Designing a minibinder for a DUF6879 protein

The target was a DUF6879 domain-containing protein from Streptomycetaceae, and the sequence used may be just one domain of it. Its binding site combined helices, loops and a set of strands bearing hydrophobic side chains beside arginines.

Target sequence: MARGVAVRRARVVSEPVSEYIRWEHYVTQANVTAGEEVRWLPRRRATSIPLPGNDFWLFDGALLRVHHFSGDGAVVEDEITADPEAVKLCSAAFEAVWDRAIPHHLYKI

Starting binder, a helical protein of 69 residues: MSVLDAYKELKEIFPEGNEDFIFNLLAIFYTQEKVDEKFLEVTEKILKAYGFDTKESQEKFIEFFKKNQ

The predicted pose of the binder on its target:
């Protein structure tokens, strides 16, 4: 069975980025090389977008991860849902972020 | 297999893995079509980055991948 489905990840980050986010950016190159589409959006450029959380992972339009950080990069809360209503609601926010976000190879930190 | 089912299974395999780790593995699972040199390279890098740098961890993920293709 073929698995080569599109996987898009959009991360909204506060600058200057935390040590964890800097490390995560470095590690993420492996997934980008493998075919994942990853983009980054500085929060100052997201002020016109009502955001349900800091980070979005949208797998094939079906599974949503919304990730909430404290200001120091500690994990505060994860929401993982395949609920169609939640996915539909958050997909608009995802697309708005995606359209403004910087491709991984162009986001220097 | 749903993405949620895949997530749950990976969490059972790597209960100590944080959510970024699990989702990086999910991304490999959905973007790769076979166990080849590219798959092994990206898997090794992710496993090493998150502290799962063992042959056992690699074999567990490969088994997961092949089982759920």
């Amino acid at each position: 069975m073929a698995r080569g489905v599109a996987v898009r990840r959009a991360r909204v980050v506060s600058e200057p980025v935390s040590e964890y986010i800097r490390w995560e950016h470095y590690v993420t190159q492996a997934n980008v090389t493998a075919g994942e589409e990853v983009r980054w959006l500085p929060r100052r450029r997201a002020t016109s977008i009502p955001l349900p959380g800091n980070d979005f992972w949208l797998f094939d339009g079906a599974l949503l991860r919304v990730h909430h950080f404290s200001g120091d990069g500690a994990v505060v809360e994860d929401e993982i849902t395949a609920d169609p209503e939640a996915v539909k609601l958050c997909s608009a926010a995802f697309e708005a972020v995606w359209d403004r976000a910087i491709p991984h190879h162009l986001y220097k930190i | 297999m749903s993405v949620l089912d895949a997530y749950k299974e990976l969490k059972e395999i790597f209960p100590e893995g944080n959510e970024d780790f699990i989702f990086n593995l999910l991304a490999i699972f959905y973007t790769q079509e076979k166990v080849d040199e590219k798959f092994l390279e990206v898997t090794e890098k992710i496993l090493k980055a998150y502290g799962f740098d063992t042959k056992e961890s690699q074999e567990k993920f490969i088994e997961f991948f092949k089982k759920n293709q």

All structures and binding effects described here were predicted by computation, and none was measured.

In the starting model, the binder's second helix made the central contacts: Phe23 lay against target Trp57 and Phe59, Asp20 and Asn24 met target arginines, and Tyr30 paired its backbone with target Val5. The third helix ran along the target from Trp23 to Ala34. A script made each variant by substituting residues in the baseline, meaning the best binder up to that point.

1. I46A was predicted to weaken binding. Ile46, in the binder's third helix, had rested on target Ala30, whereas alanine made no lasting contact. The shorter side chain probably could not reach across to such a small partner.

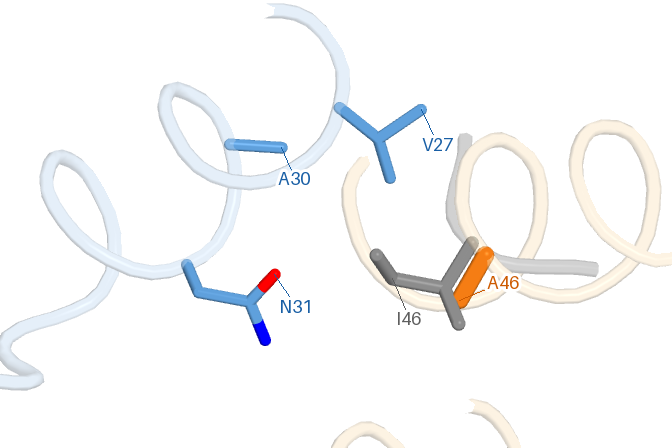
I46A beside target Val27, Ala30 and Asn31, with the old side chain gray, the new one orange and target residues blue. Throughout, dashed lines are the polar contacts of just the one model drawn; the text counts only contacts that most of the models share.

2. With T31W and I46T, predicted affinity fell. Binder Thr31, in the second helix, had touched target Val7 and Glu36, and binder Ile46 had touched target Ala30. The variant could not be placed reliably, so contacts could not explain the loss.

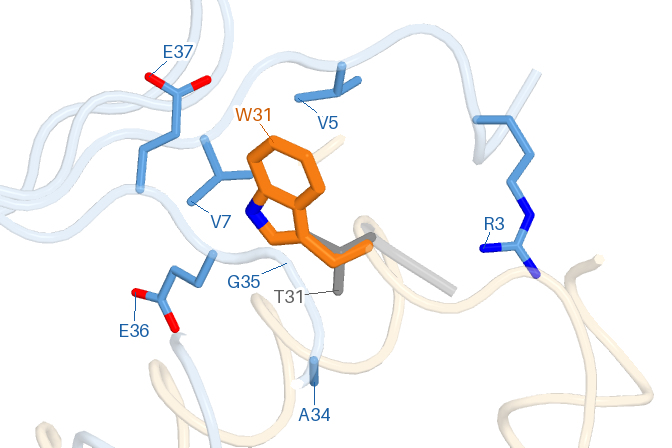
T31W with target Val5, Val7, Ala34 and Glu36.

3. Y7F, A27H, T31W and Q69D were predicted to diminish binding greatly. Binder Ala27 and Thr31 had both lain against target Glu36, and two new rings may have crowded that area. With four substitutions and no dependable model of the complex, this remained a guess.

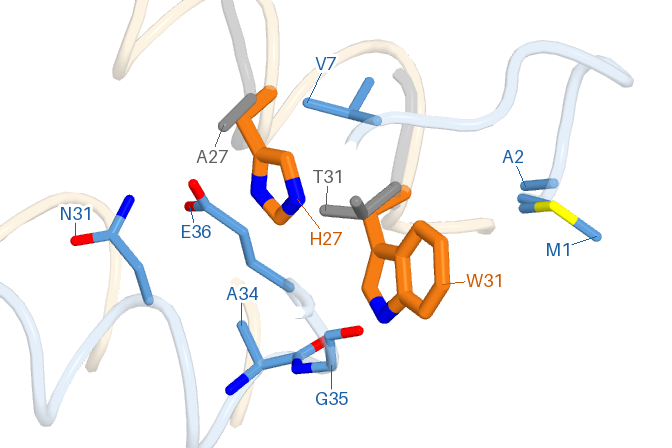
T31W and A27H near target Val7, Asn31 and Glu36.

4. F23M was predicted to strengthen binding. In the binder's second helix, phenylalanine had contacted target Trp57, Phe59, Leu63, Arg65 and Ile80. Methionine kept the two aromatic partners and exchanged the rest for target Leu64, while binder Asn24 gained a hydrogen bond to target Glu24. A flexible hydrophobic chain may have fitted this patch more comfortably than a rigid ring. This variant became the baseline.

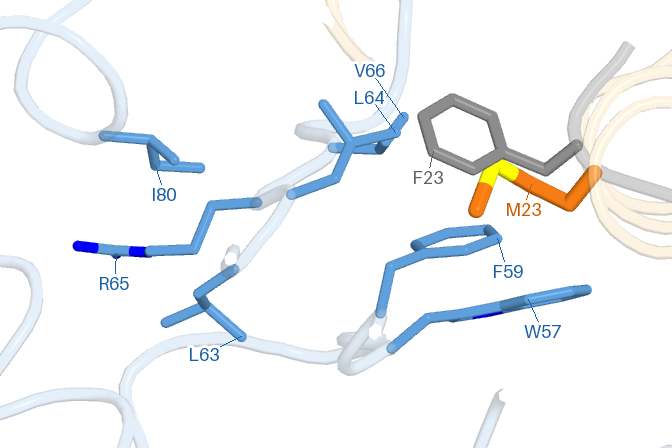
F23M among target Trp57, Phe59, Leu64 and Ile80.

5. D20Y, L26K, Y30R and E33R gave a variant far inferior by the score. Its position on the target was uncertain. It removed the carboxylate with which binder Asp20 had paired with target Arg11, and put positive charges at two positions that had touched target Phe59. Either change could have been costly.

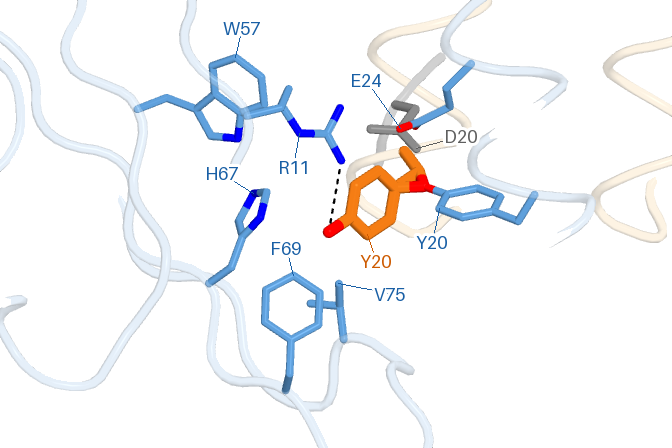
D20Y with target Arg11, Tyr20, Glu24 and Trp57.

6. For L26R and A27L, predicted affinity fell steeply, and no trustworthy complex emerged. Binder Leu26 had leaned on target Phe59, while binder Ala27 had only grazed its target neighbours. A charge in a hydrophobic patch and extra bulk in a narrow space were both possible causes.

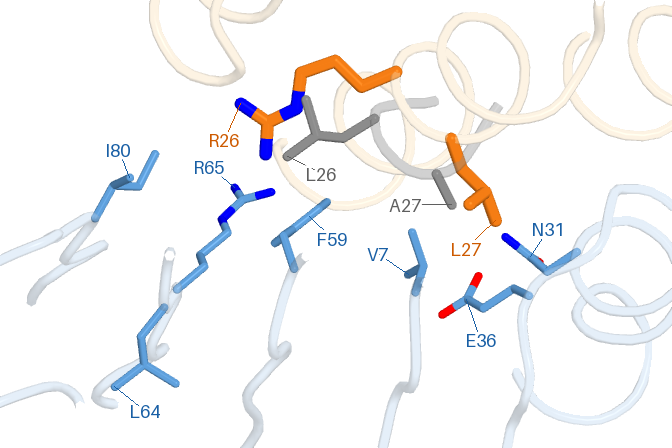
A27L and L26R near target Val7, Asn31, Glu36 and Phe59.

7. A49F was predicted to be very harmful. Ala49, in the binder's third helix, had touched only target Val27, and phenylalanine also reached target Tyr20, Trp23 and Glu24. However, binder Asn18 and Asp20 both lost their hydrogen bonds to target Tyr20. The ring apparently gained its contacts at the expense of the polar network next door.

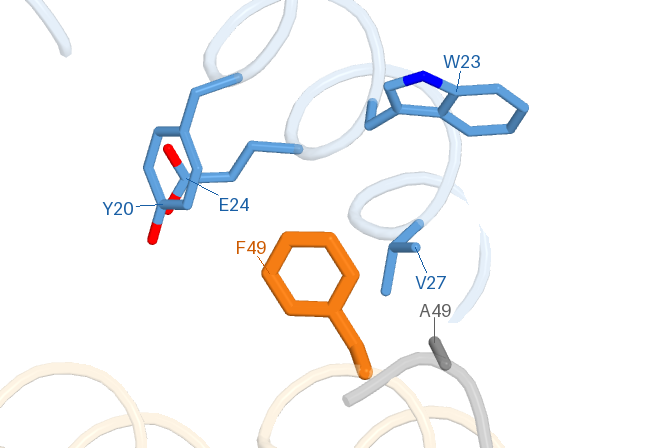
A49F beside target Tyr20, Trp23, Glu24 and Val27.

8. K8L, E19R, Y30F and K38A were predicted to diminish binding. Binder Arg19 gained a salt bridge to target Asp78, and binder Phe30 retained the tyrosine's packing against target Val5 and Phe59. Position 8 stayed off the interface. Meanwhile, binder position 38 lost target Ala34, and binder Asn24 lost its hydrogen bond to target Glu24. Such losses may have outweighed the new charge pair.

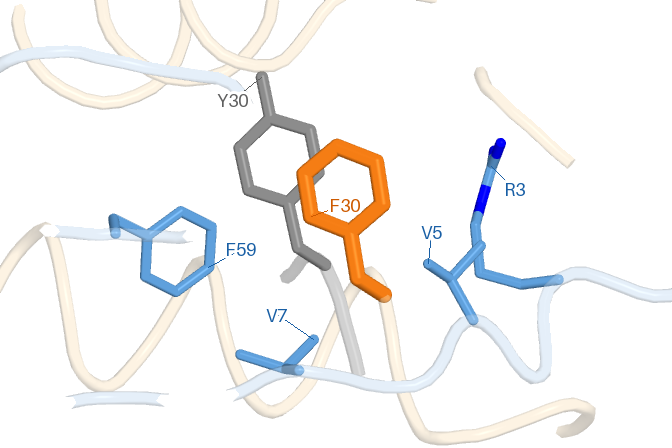
Y30F with target Arg3, Val5, Val7 and Phe59.

9. E33Q, A49P, N68L and Q69N were predicted to weaken binding severely. No reliable arrangement was found, leaving the cause open. Proline was a natural suspect, since it lacks a backbone hydrogen-bond donor and could have distorted the third helix where it met target Val27.

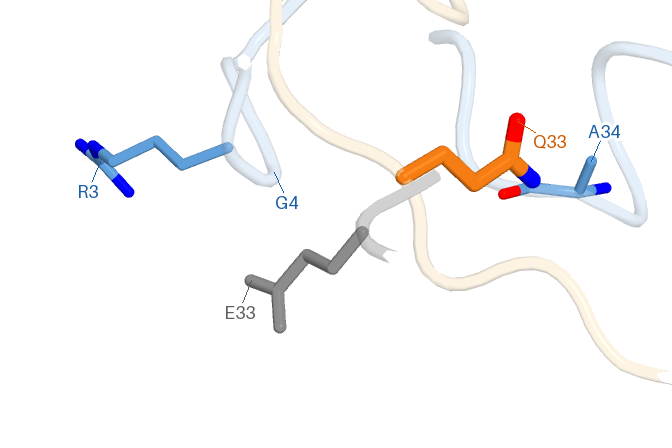
E33Q near target Arg3, Gly4 and Ala34, with the variant overlaid on the baseline's pose.

10. With D20E, A27Y, E33A and A49I, predicted affinity fell sharply. The variant lengthened the acid that had paired with target Arg11 and enlarged two alanines facing the target. Crowding was plausible, but the modelled complex was too uncertain to show it.

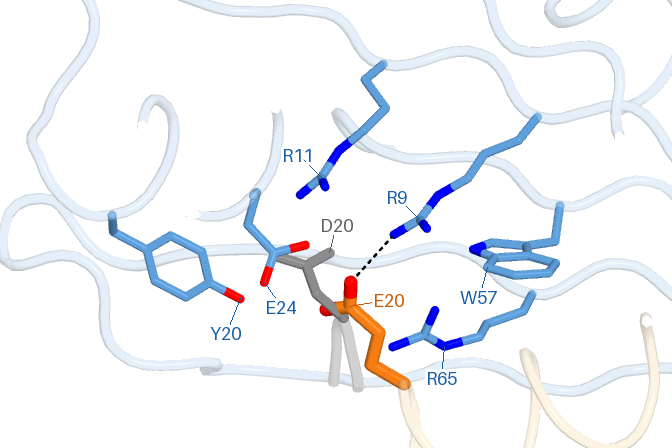
D20E among target Arg9, Arg11, Tyr20 and Glu24.

11. A49I alone was far inferior by the score. Isoleucine kept target Val27 and added target Trp23, but binder Asn18 lost its hydrogen bond to target Tyr20, and the salt bridge from binder Asp20 moved from target Arg11 to Arg9. As with phenylalanine, bulk at position 49 seemed to disturb the polar contacts.

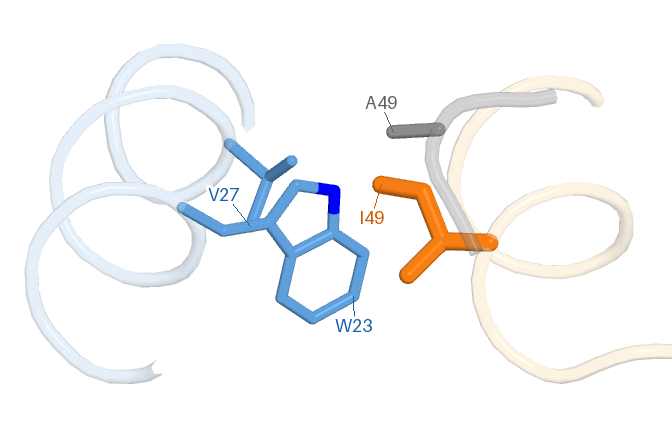
A49I beside target Trp23 and Val27.

12. L4K, M23G, K38M and V42F were predicted to be highly harmful, and the binder had no well-defined placement. Glycine removed the side chain that had covered target Trp57 and Phe59, while phenylalanine added bulk opposite target Ala30 and Ala34. Both may have mattered, but their effects could not be separated.

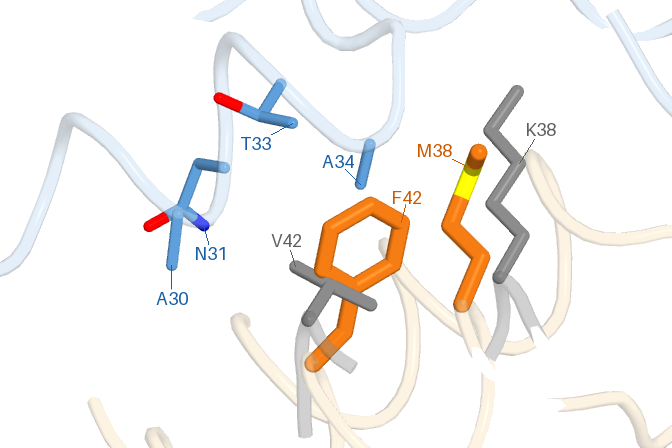
V42F and K38M with target Ala30, Asn31, Thr33 and Ala34.

13. Y7F, N24V, Y30H and I46K were predicted to diminish binding greatly. Binder Asn24 had formed hydrogen bonds with target Arg9, Glu24 and Asn31, and a valine side chain can form none. That was one plausible cause, though there was no credible structure to check it against.

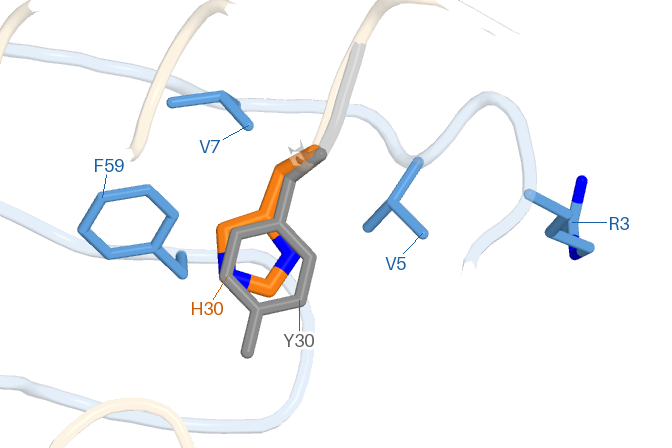
Y30H near target Arg3, Val5, Val7 and Phe59, with the variant superimposed on the baseline's pose.

14. V42L was predicted to weaken binding substantially. Leucine touched target Ala30 and Ala34 just as valine had, but its third-helix neighbours Lys38 and Lys45 lost their contacts with those alanines. Binder Asn24 also lost its hydrogen bond to target Glu24. A single extra carbon may have been enough to nudge the helix away.

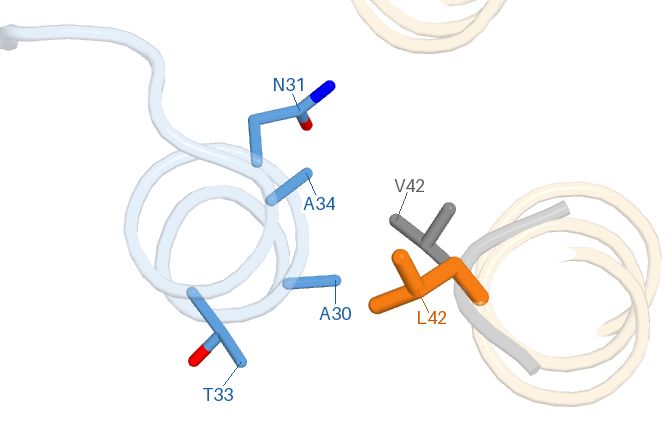
V42L facing target Ala30, Asn31, Thr33 and Ala34.

15. Y30M was inferior by the score. Methionine kept the backbone hydrogen bond to target Val5 and added one to target Gly4, but its side chain left target Val5 and Phe59 for Val7. Binder Val3 also lost touch with target Phe59. An aromatic ring probably covered this surface better.

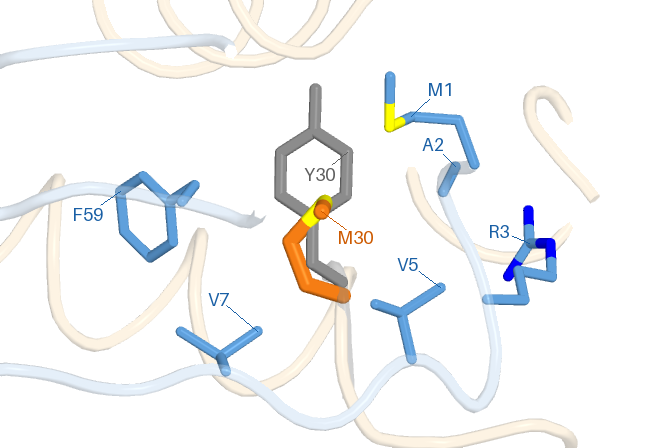
Y30M with target Arg3, Val5, Val7 and Phe59.

16. With K38L, predicted affinity fell. Binder Lys38 had lain against target Ala34, whereas leucine merely brushed target Thr33, and hydrogen bonds to target Tyr20 and Glu24 disappeared elsewhere. Lysine's long chain may have offered a reach that branched leucine lacked. The baseline still carried only F23M.

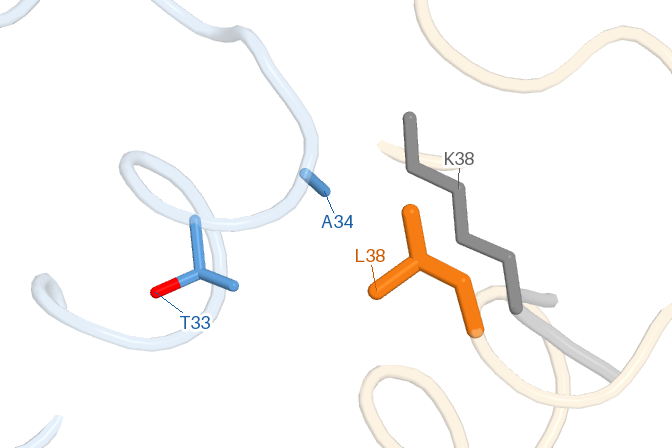
K38L beside target Thr33 and Ala34.

17. V3Y and T31V were predicted to boost binding. In the binder's first helix, Tyr3 kept target Phe59 and traded target Leu64 for Ala62 and Leu63. Binder Val31 kept target Val7 and traded target Glu36 for Ala34 and Gly35. Valine resembles threonine with a methyl in place of the hydroxyl, which may have suited these nonpolar neighbours. Neither substitution was tested alone, and both entered the baseline.

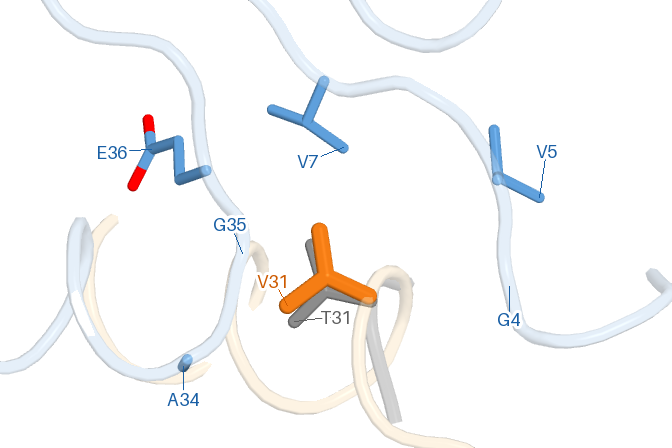
T31V among target Val7, Ala34, Gly35 and Glu36.

18. Y3A, M23F, V31I and Y50F were predicted to be very harmful. Binder Ala3 no longer reached target Phe59, and binder Phe50 lacked the hydroxyl that had bonded to target Glu24. Binder Ile31 kept target Val7 but lost target Ala34. Restoring Phe23 also undid an earlier predicted gain, so several changes could have shared the cost.

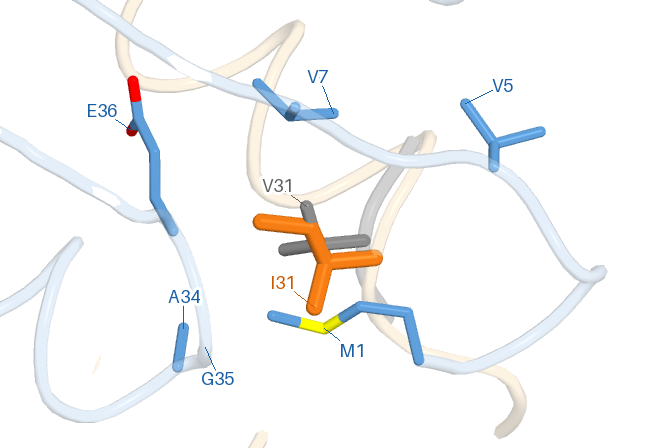
V31I with target Val7, Ala34, Gly35 and Glu36.

19. With Y3V, L4A, E33I and K45E, predicted affinity rose. Binder Val3 still touched target Phe59, while binder Ala4 and the loop residue Ile33 only skimmed their former partners, target Ile80 and Gly4 respectively. Binder Glu45 rested on target Ala30 as lysine had. These contacts did not explain the gain. The variant became the baseline, with position 3 back to its original valine.

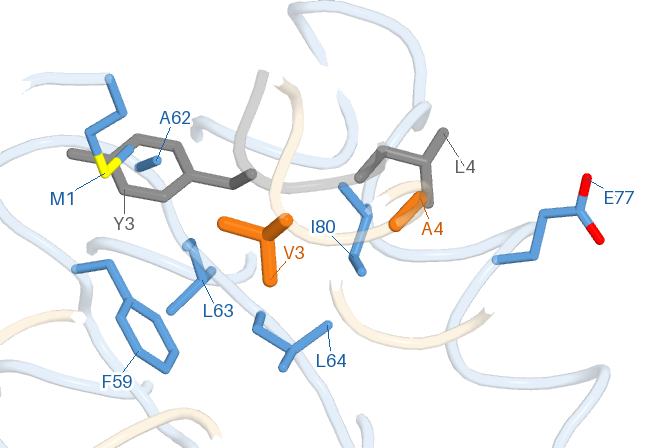
Y3V and L4A near target Phe59, Leu63, Glu77 and Ile80.

Variant 19 was the best overall. It carried L4A, F23M, T31V, E33I and K45E, and was far superior to the starting design by the score.

Final sequence: MSVADAYKELKEIFPEGNEDFIMNLLAIFYVQIKVDEKFLEVTEEILKAYGFDTKESQEKFIEFFKKNQ

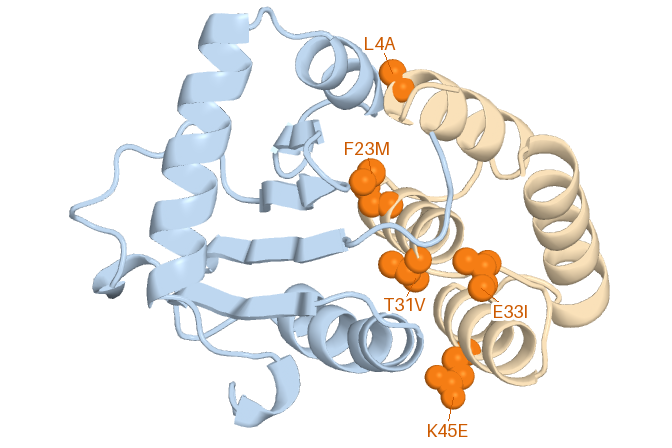
The final complex, with the target pale blue, the binder pale orange and side chains that differ from the start as orange spheres.

What, then, did this target want from a binder? The predictions favored an interface carried by the second and third helices. On the second, they preferred a flexible methionine at position 23 against target Trp57 and Phe59, and an aromatic tyrosine at 30 against target Val5 and Phe59. The best design also kept Asp20 and Asn24 for polar contacts with target Arg9, Arg11 and Tyr20, along with a small Ala27 and a compact Val31, although these positions were only ever changed in combination.

On the third helix, the predictions favored closely matched sizes: lysine at 38, valine at 42, isoleucine at 46 and alanine at 49, with Tyr50 retaining its hydrogen bond to target Glu24. They argued against enlarging 42 or 49 and against trimming 46. More tentatively, they disfavored positive charge at 26 and bulky side chains at 27 or 31. Above all, extra packing was not predicted to be helpful when it came with the loss of hydrogen bonds to target Tyr20.